User: The target is a SAM domain-containing protein from Daphnia, possibly just one domain of it, and the binder is a nanobody.

Target: MPSITKEMNTSGDNLNPAKPKPKATRPKPVYLWTTYDVQKWFRRHCSDFYTVYSDKMIQNGICGRALLRMNDISLERLGIQNAEHREEIWRQITKLRLKADILEMKDMEIRCKLNQEYKA

Starting nanobody: QVQLQESGGGLVQAGGSLRLSCAASGRTFSDYNMGWFRQAPGKEREFVAAISGLTGITYDADSVKGRFAISRDNAKNTVYLQMNSLKPEDTAVYYCAAAGFYGLRLLLSPEAYWGQGTQVTVSS

Co-folded model of the target and the binder:
Amino acid sequence: MPSITKEMNTSGDNLNPAKPKPKATRPKPVYLWTTYDVQKWFRRHCSDFYTVYSDKMIQNGICGRALLRMNDISLERLGIQNAEHREEIWRQITKLRLKADILEMKDMEIRCKLNQEYKA
Amino acid sequence: QVQLQESGGGLVQAGGSLRLSCAASGRTFSDYNMGWFRQAPGKEREFVAAISGLTGITYDADSVKGRFAISRDNAKNTVYLQMNSLKPEDTAVYYCAAAGFYGLRLLLSPEAYWGQGTQVTVSS
């Protein structure tokens, strides 16, 4: 698939009409996220829980691949005992999964059009 | 060892329907991304449809949108492609593919599993 055009990557940041639209960048695929990347996401999207649970995520080495595999049981085993907290964190993980699928699908379509499948 | 086996291909008149099946053996692919690709003589292999291992959401190529539907039955370790309103330009060998659930683009990687393909021929 060909790479997604720069216009697709800027759609979320075009609410500032006084400036030129910034050039889009392709977000790093979630499955390549390091533990540092996961912490940045957790702080931004689960801010109410960051100070309480960030250490548990760090201690367990939660990288992007691990984050995408999380469910209610694994969140509880991580030490997140409050069910309402697990539900909200799970909701954010679910939204992240959907966003990741959309980006991966667009990338796959672009790569197929440019005949770049199977290249490093 | 892991195998993907396509079935359900054949000859059909334009406007007709076929359902392709892809049975997996040697491991469970319930959390894997699964997809269908096709290759017509003298053309590059093209994406047809995929179902996400992460979300279960399906994605269709524009050329087949509204006519084809991918689905899966995890109990049978099988993925399907329902093909309706078939056209002569749908004539191709159809391939099933499977890749880890972490990213849909992994269907295009060397690590993806592929079947041997099943011929679909649509006569006018």

Where is the site?

Reply: It is mostly helical, including target Y31, R65, L68, R69 and the stretch from R97 to C112. Numbering runs sequentially along each chain, without an antibody scheme. Every structure and binding verdict here is computed, not measured.

User: The first step is P110->Y in CDR3, where the proline has no steady target contact. Does it make this binder stickier?

Reply: No, it is predicted to be less sticky. No reliable pose emerges, so contacts cannot explain why; proline may help shape the loop.

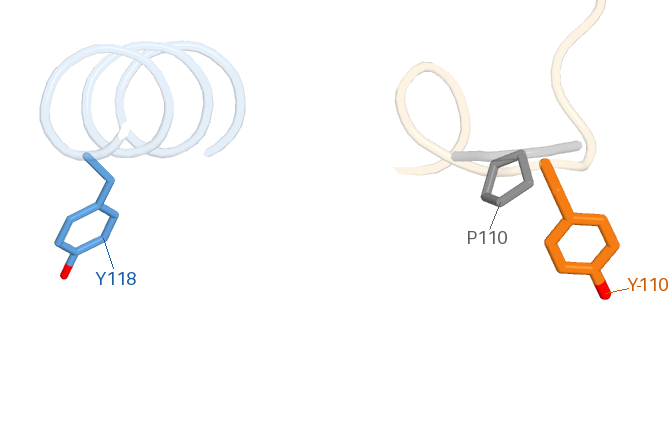
P110->Y near target Y118, with the old side chain gray, the new one orange and target residues blue. These views use one predicted model apiece and draw its polar contacts as dashes; some don't hold up in repeat predictions, and the text doesn't count them.

User: CDR3's F101 rests against target R69. What's the binding verdict on F101->W?

Reply: Favorable: stronger predicted binding, making this the incumbent. Tryptophan touches target L68 as well as R69, although binder Y102 loses R69. The larger ring probably covers this patch better.

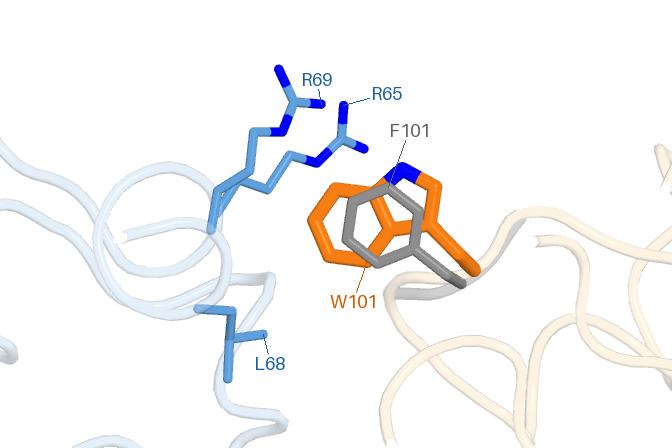
F101->W with target R65, L68 and R69.

User: CDR3's L108 lies against target M108 and C112. What's L108->G likely to do to binding?

Reply: Likely diminish it greatly. Glycine holds no steady contact, the modelled pose shifts, and other contacts go, including binder R105's salt bridge to target D107. The leucine seems to be a hydrophobic anchor.

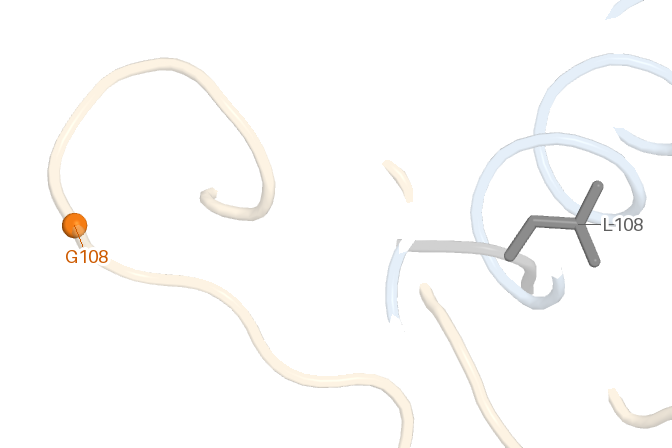
L108->G, with the earlier binder overlaid on the new pose and no target residue near enough to draw.

User: In CDR3, L104 touches target D101, E104 and M105. Binder R105 touches target P29, forms salt bridges with E104 and D107, and hydrogen-bonds to E104 through the backbone. Consider L104->F + R105->P. Does it raise, lower or preserve binding?

Reply: It lowers predicted binding sharply, leaving no trustworthy pose. Proline lacks a backbone NH and restricts the loop, which may matter, but either change could contribute.

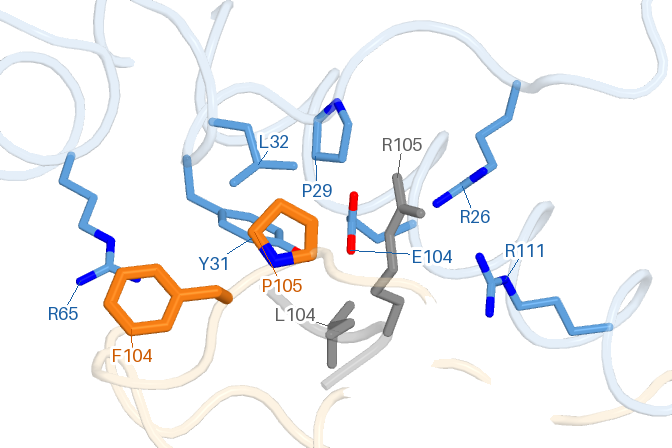
L104->F + R105->P overlaid on the incumbent's pose, near target P29, Y31, E104 and R111.

User: CDR3's L107 contacts target M108. Does L107->F make the binder stickier?

Reply: No, much less sticky in the prediction. Phenylalanine still meets target M108, but binder L108 loses target C112. The bulkier ring may displace its neighbor.

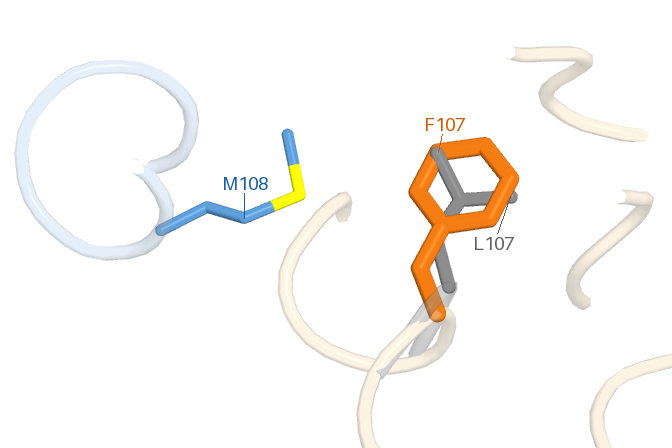
L107->F beside target M108, with the earlier binder overlaid on the new pose.

User: CDR2's I57 touches target L98, and binder L108 touches target M108 and C112. What's the verdict on I57->V + L108->G?

Reply: Unfavorable: far weaker predicted binding, without a dependable pose. The glycine is already very costly alone, so this says little about valine.

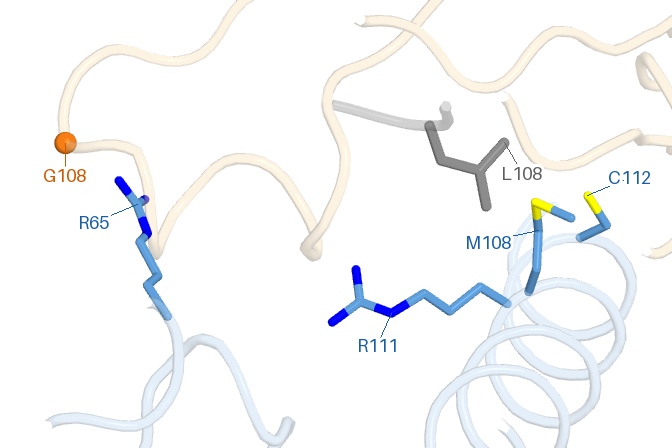
L108->G from this pair, overlaid on the incumbent's pose, with target R65, M108, R111 and C112.

User: CDR3's Y102 lies against target Y31 and R65. What's Y102->D + L108->I likely to do, given that leucine's contacts with target M108 and C112?

Reply: Likely diminish binding greatly, and the model finds no convincing pose. Aspartate removes an aromatic surface, while isoleucine branches closer to the backbone. Either could spoil the fit.

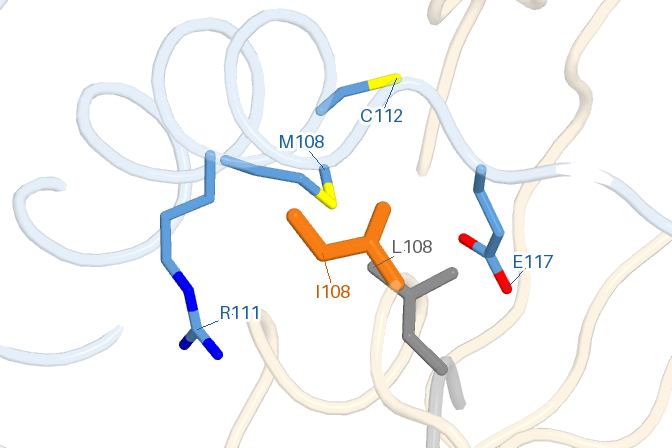
L108->I from this pair, with target M108, R111, C112 and E117.

User: Consider L104->F alone, replacing the leucine against target D101, E104 and M105. Does it raise, lower or preserve binding?

Reply: It lowers it, by prediction. Phenylalanine keeps those partners and adds target M108 and a backbone hydrogen bond to E104. Elsewhere contacts rearrange: binder Y59 and D62 gain some, while binder F47 loses target M105 and binder R105 packs less against target E104. The ring may be too large to fit without disturbing its surroundings.

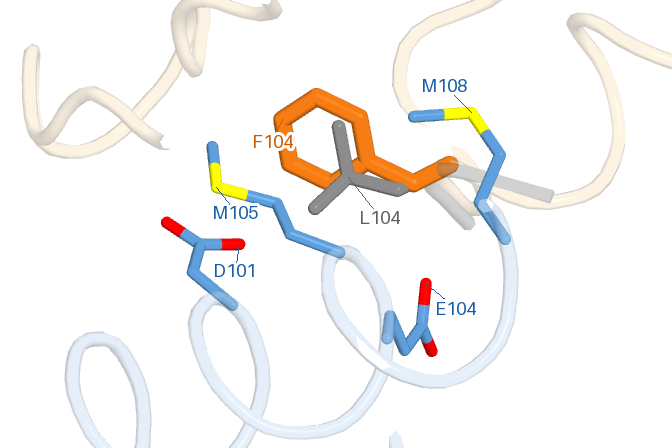
L104->F with target D101, E104, M105 and M108, the earlier binder overlaid on the new pose.

User: In CDR2, S52 hydrogen-bonds to target D101 and Y59 rests on target M105. Does S52->K + Y59->N make the binder stickier?

Reply: No, it is expected to be far less sticky, and no pose is reliable. Lysine may be too long for serine's place, and asparagine offers methionine little nonpolar surface, but their effects cannot be separated.

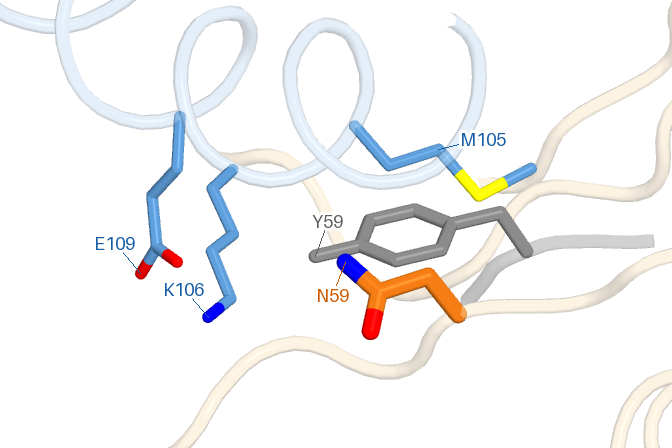
Y59->N from this pair, with target M105, K106 and E109.

User: What's the verdict on L108->F, again replacing the leucine against target M108 and C112?

Reply: Unfavorable: much weaker computed binding. The ring trades target C112 for M105, and binder L107 loses target M108. Shape apparently matters here as well as hydrophobicity.

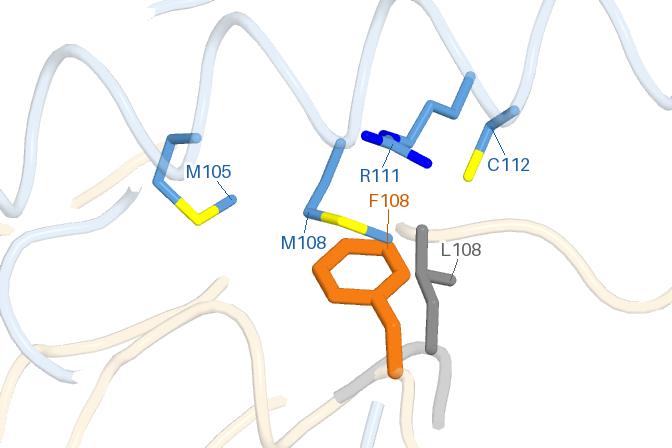
L108->F with target M105, M108, R111 and C112.

User: Binder Y102 touches target Y31 and R65, while binder R105 touches target P29 and pairs with E104 and D107. What's Y102->F + R105->K likely to do?

Reply: Likely diminish binding. Phenylalanine keeps both of tyrosine's partners. Lysine keeps the salt bridge to target D107 but loses P29, along with the salt bridge and backbone bond to E104. That suggests the lysine is responsible, without isolating it.

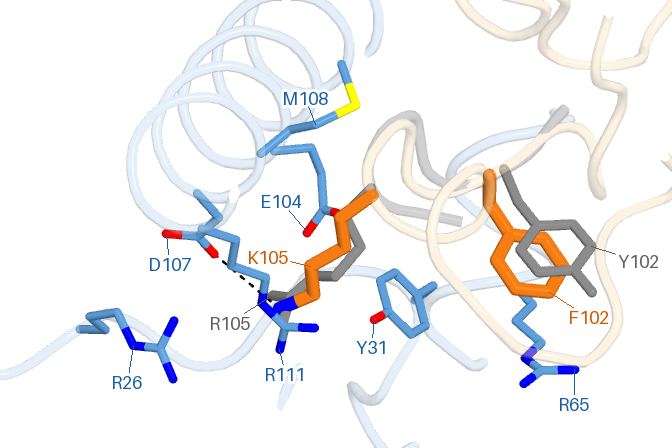
Y102->F + R105->K with target Y31, R65, E104 and D107.

User: Consider R105->K alone, replacing the arginine that contacts target P29, E104 and D107. Does it raise, lower or preserve binding?

Reply: It lowers predicted binding. Here lysine keeps both salt bridges and the backbone bond and gains a hydrogen bond to target Y118, though it loses P29. The contacts don't clearly explain the drop, but retaining the charge seems insufficient.

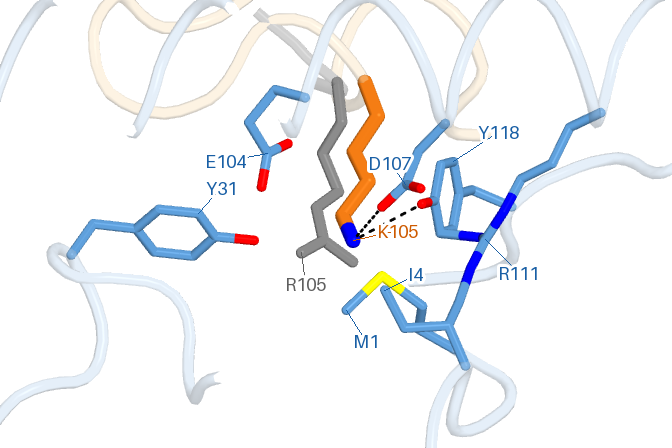
R105->K with target Y31, E104, D107, R111 and Y118.

User: Neither G53 in CDR2 nor G100 in CDR3 touches the target steadily. Does G53->A + G100->R make the binder stickier?

Reply: Yes, it is predicted to be stickier and becomes the incumbent. Neither new residue makes steady contact. Binder L104 swaps packing against target E104 for a backbone hydrogen bond, binder R105 gains target Y31, and binder W101 loses target L68. Replacing flexible glycines may steady the loops, though neither change can be credited alone.

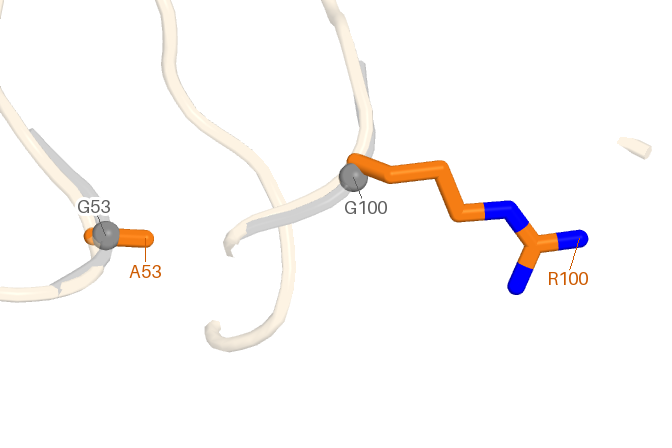
G53->A + G100->R, with no target residue near enough to draw.

User: In CDR3, W101 contacts target R69, and G103 just grazes target Y31 and E104. What's the verdict on W101->Y + G103->I?

Reply: Unfavorable: far weaker predicted binding, with no credible pose. Isoleucine may crowd a spot that suits glycine, although the smaller ring at binder position 101 could also contribute.

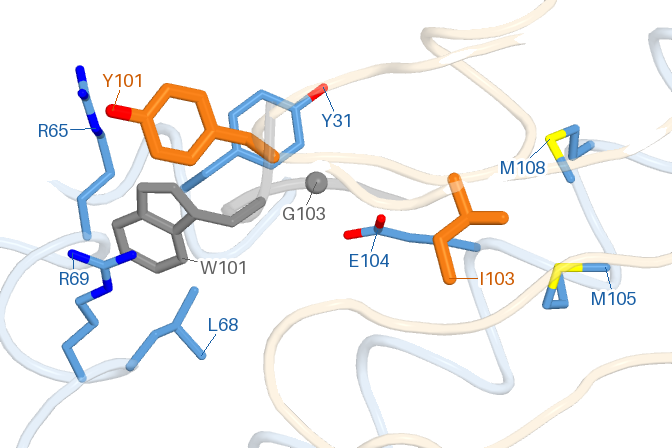
W101->Y + G103->I overlaid on the incumbent's pose, with target Y31, L68, R69 and E104.

User: Binder R105 now touches target P29, Y31, E104 and Y118, and forms a salt bridge with D107. Binder L108 touches target M108, R111, C112 and Y118. What's R105->V + L108->M likely to do?

Reply: Likely nothing much, so the incumbent stays. Valine contacts target Y31, E104, D107 and M108 and keeps the backbone bond to E104. Methionine retains target M108, R111 and C112. The salt bridge goes, but so does a positive charge near target R26 and R111, which may compensate. The two changes could also offset each other.

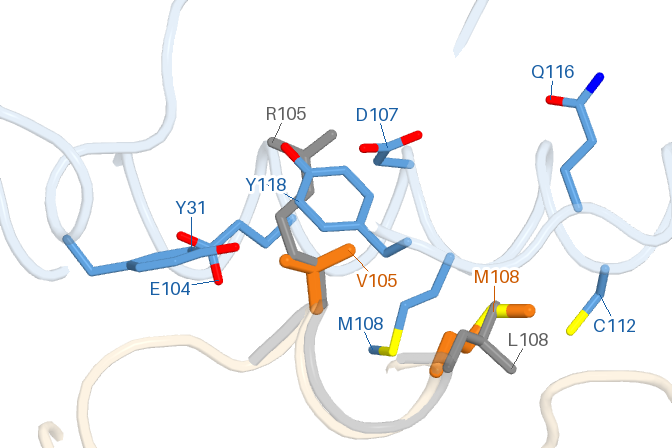
R105->V + L108->M with target Y31, E104, D107, M108 and C112.

User: Which design comes out best?

Reply: The one carrying G53->A + G100->R + F101->W. Its predicted binding is far better than the start's, and its modelled interface is confident.

Final nanobody: QVQLQESGGGLVQAGGSLRLSCAASGRTFSDYNMGWFRQAPGKEREFVAAISALTGITYDADSVKGRFAISRDNAKNTVYLQMNSLKPEDTAVYYCAAARWYGLRLLLSPEAYWGQGTQVTVSS

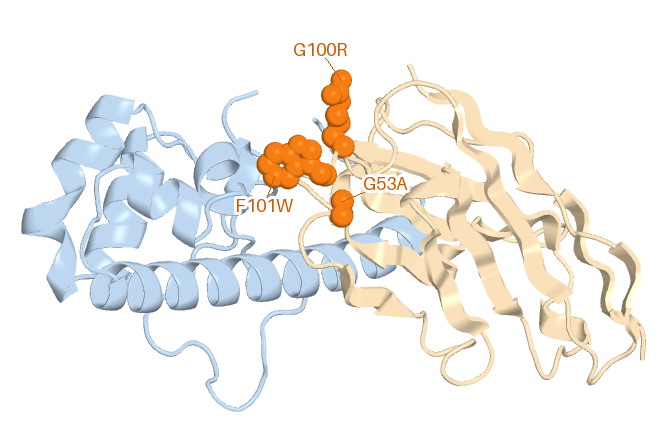
The final complex, with the target pale blue, the binder pale orange and side chains that differ from the start as orange spheres.

User: What does this target want from a binder?

Reply: The predictions favor nonpolar, non-aromatic side chains along the target helix bearing M105, M108 and C112: leucines at binder positions 104, 107 and 108, with methionine at 108 tolerated alongside V105. They favor tryptophan at binder 101 against target R69, and the best design keeps an aromatic at 102 against target Y31 and R65. At binder 105, arginine beats lysine, but packing and the backbone bond to target E104 may matter more than charge.

In CDR2, the best design retains hydrogen bonds from S52 and T55 to target D101, and Y59 against target M105. Away from direct contact, A53 and R100 are favored as a pair.

The predictions argue against phenylalanine at binder 104, 107 or 108, glycine at 108 and tyrosine at 110. Binder K52, N59, D102, I103 and P105 are also suspect, though each appears only alongside another change.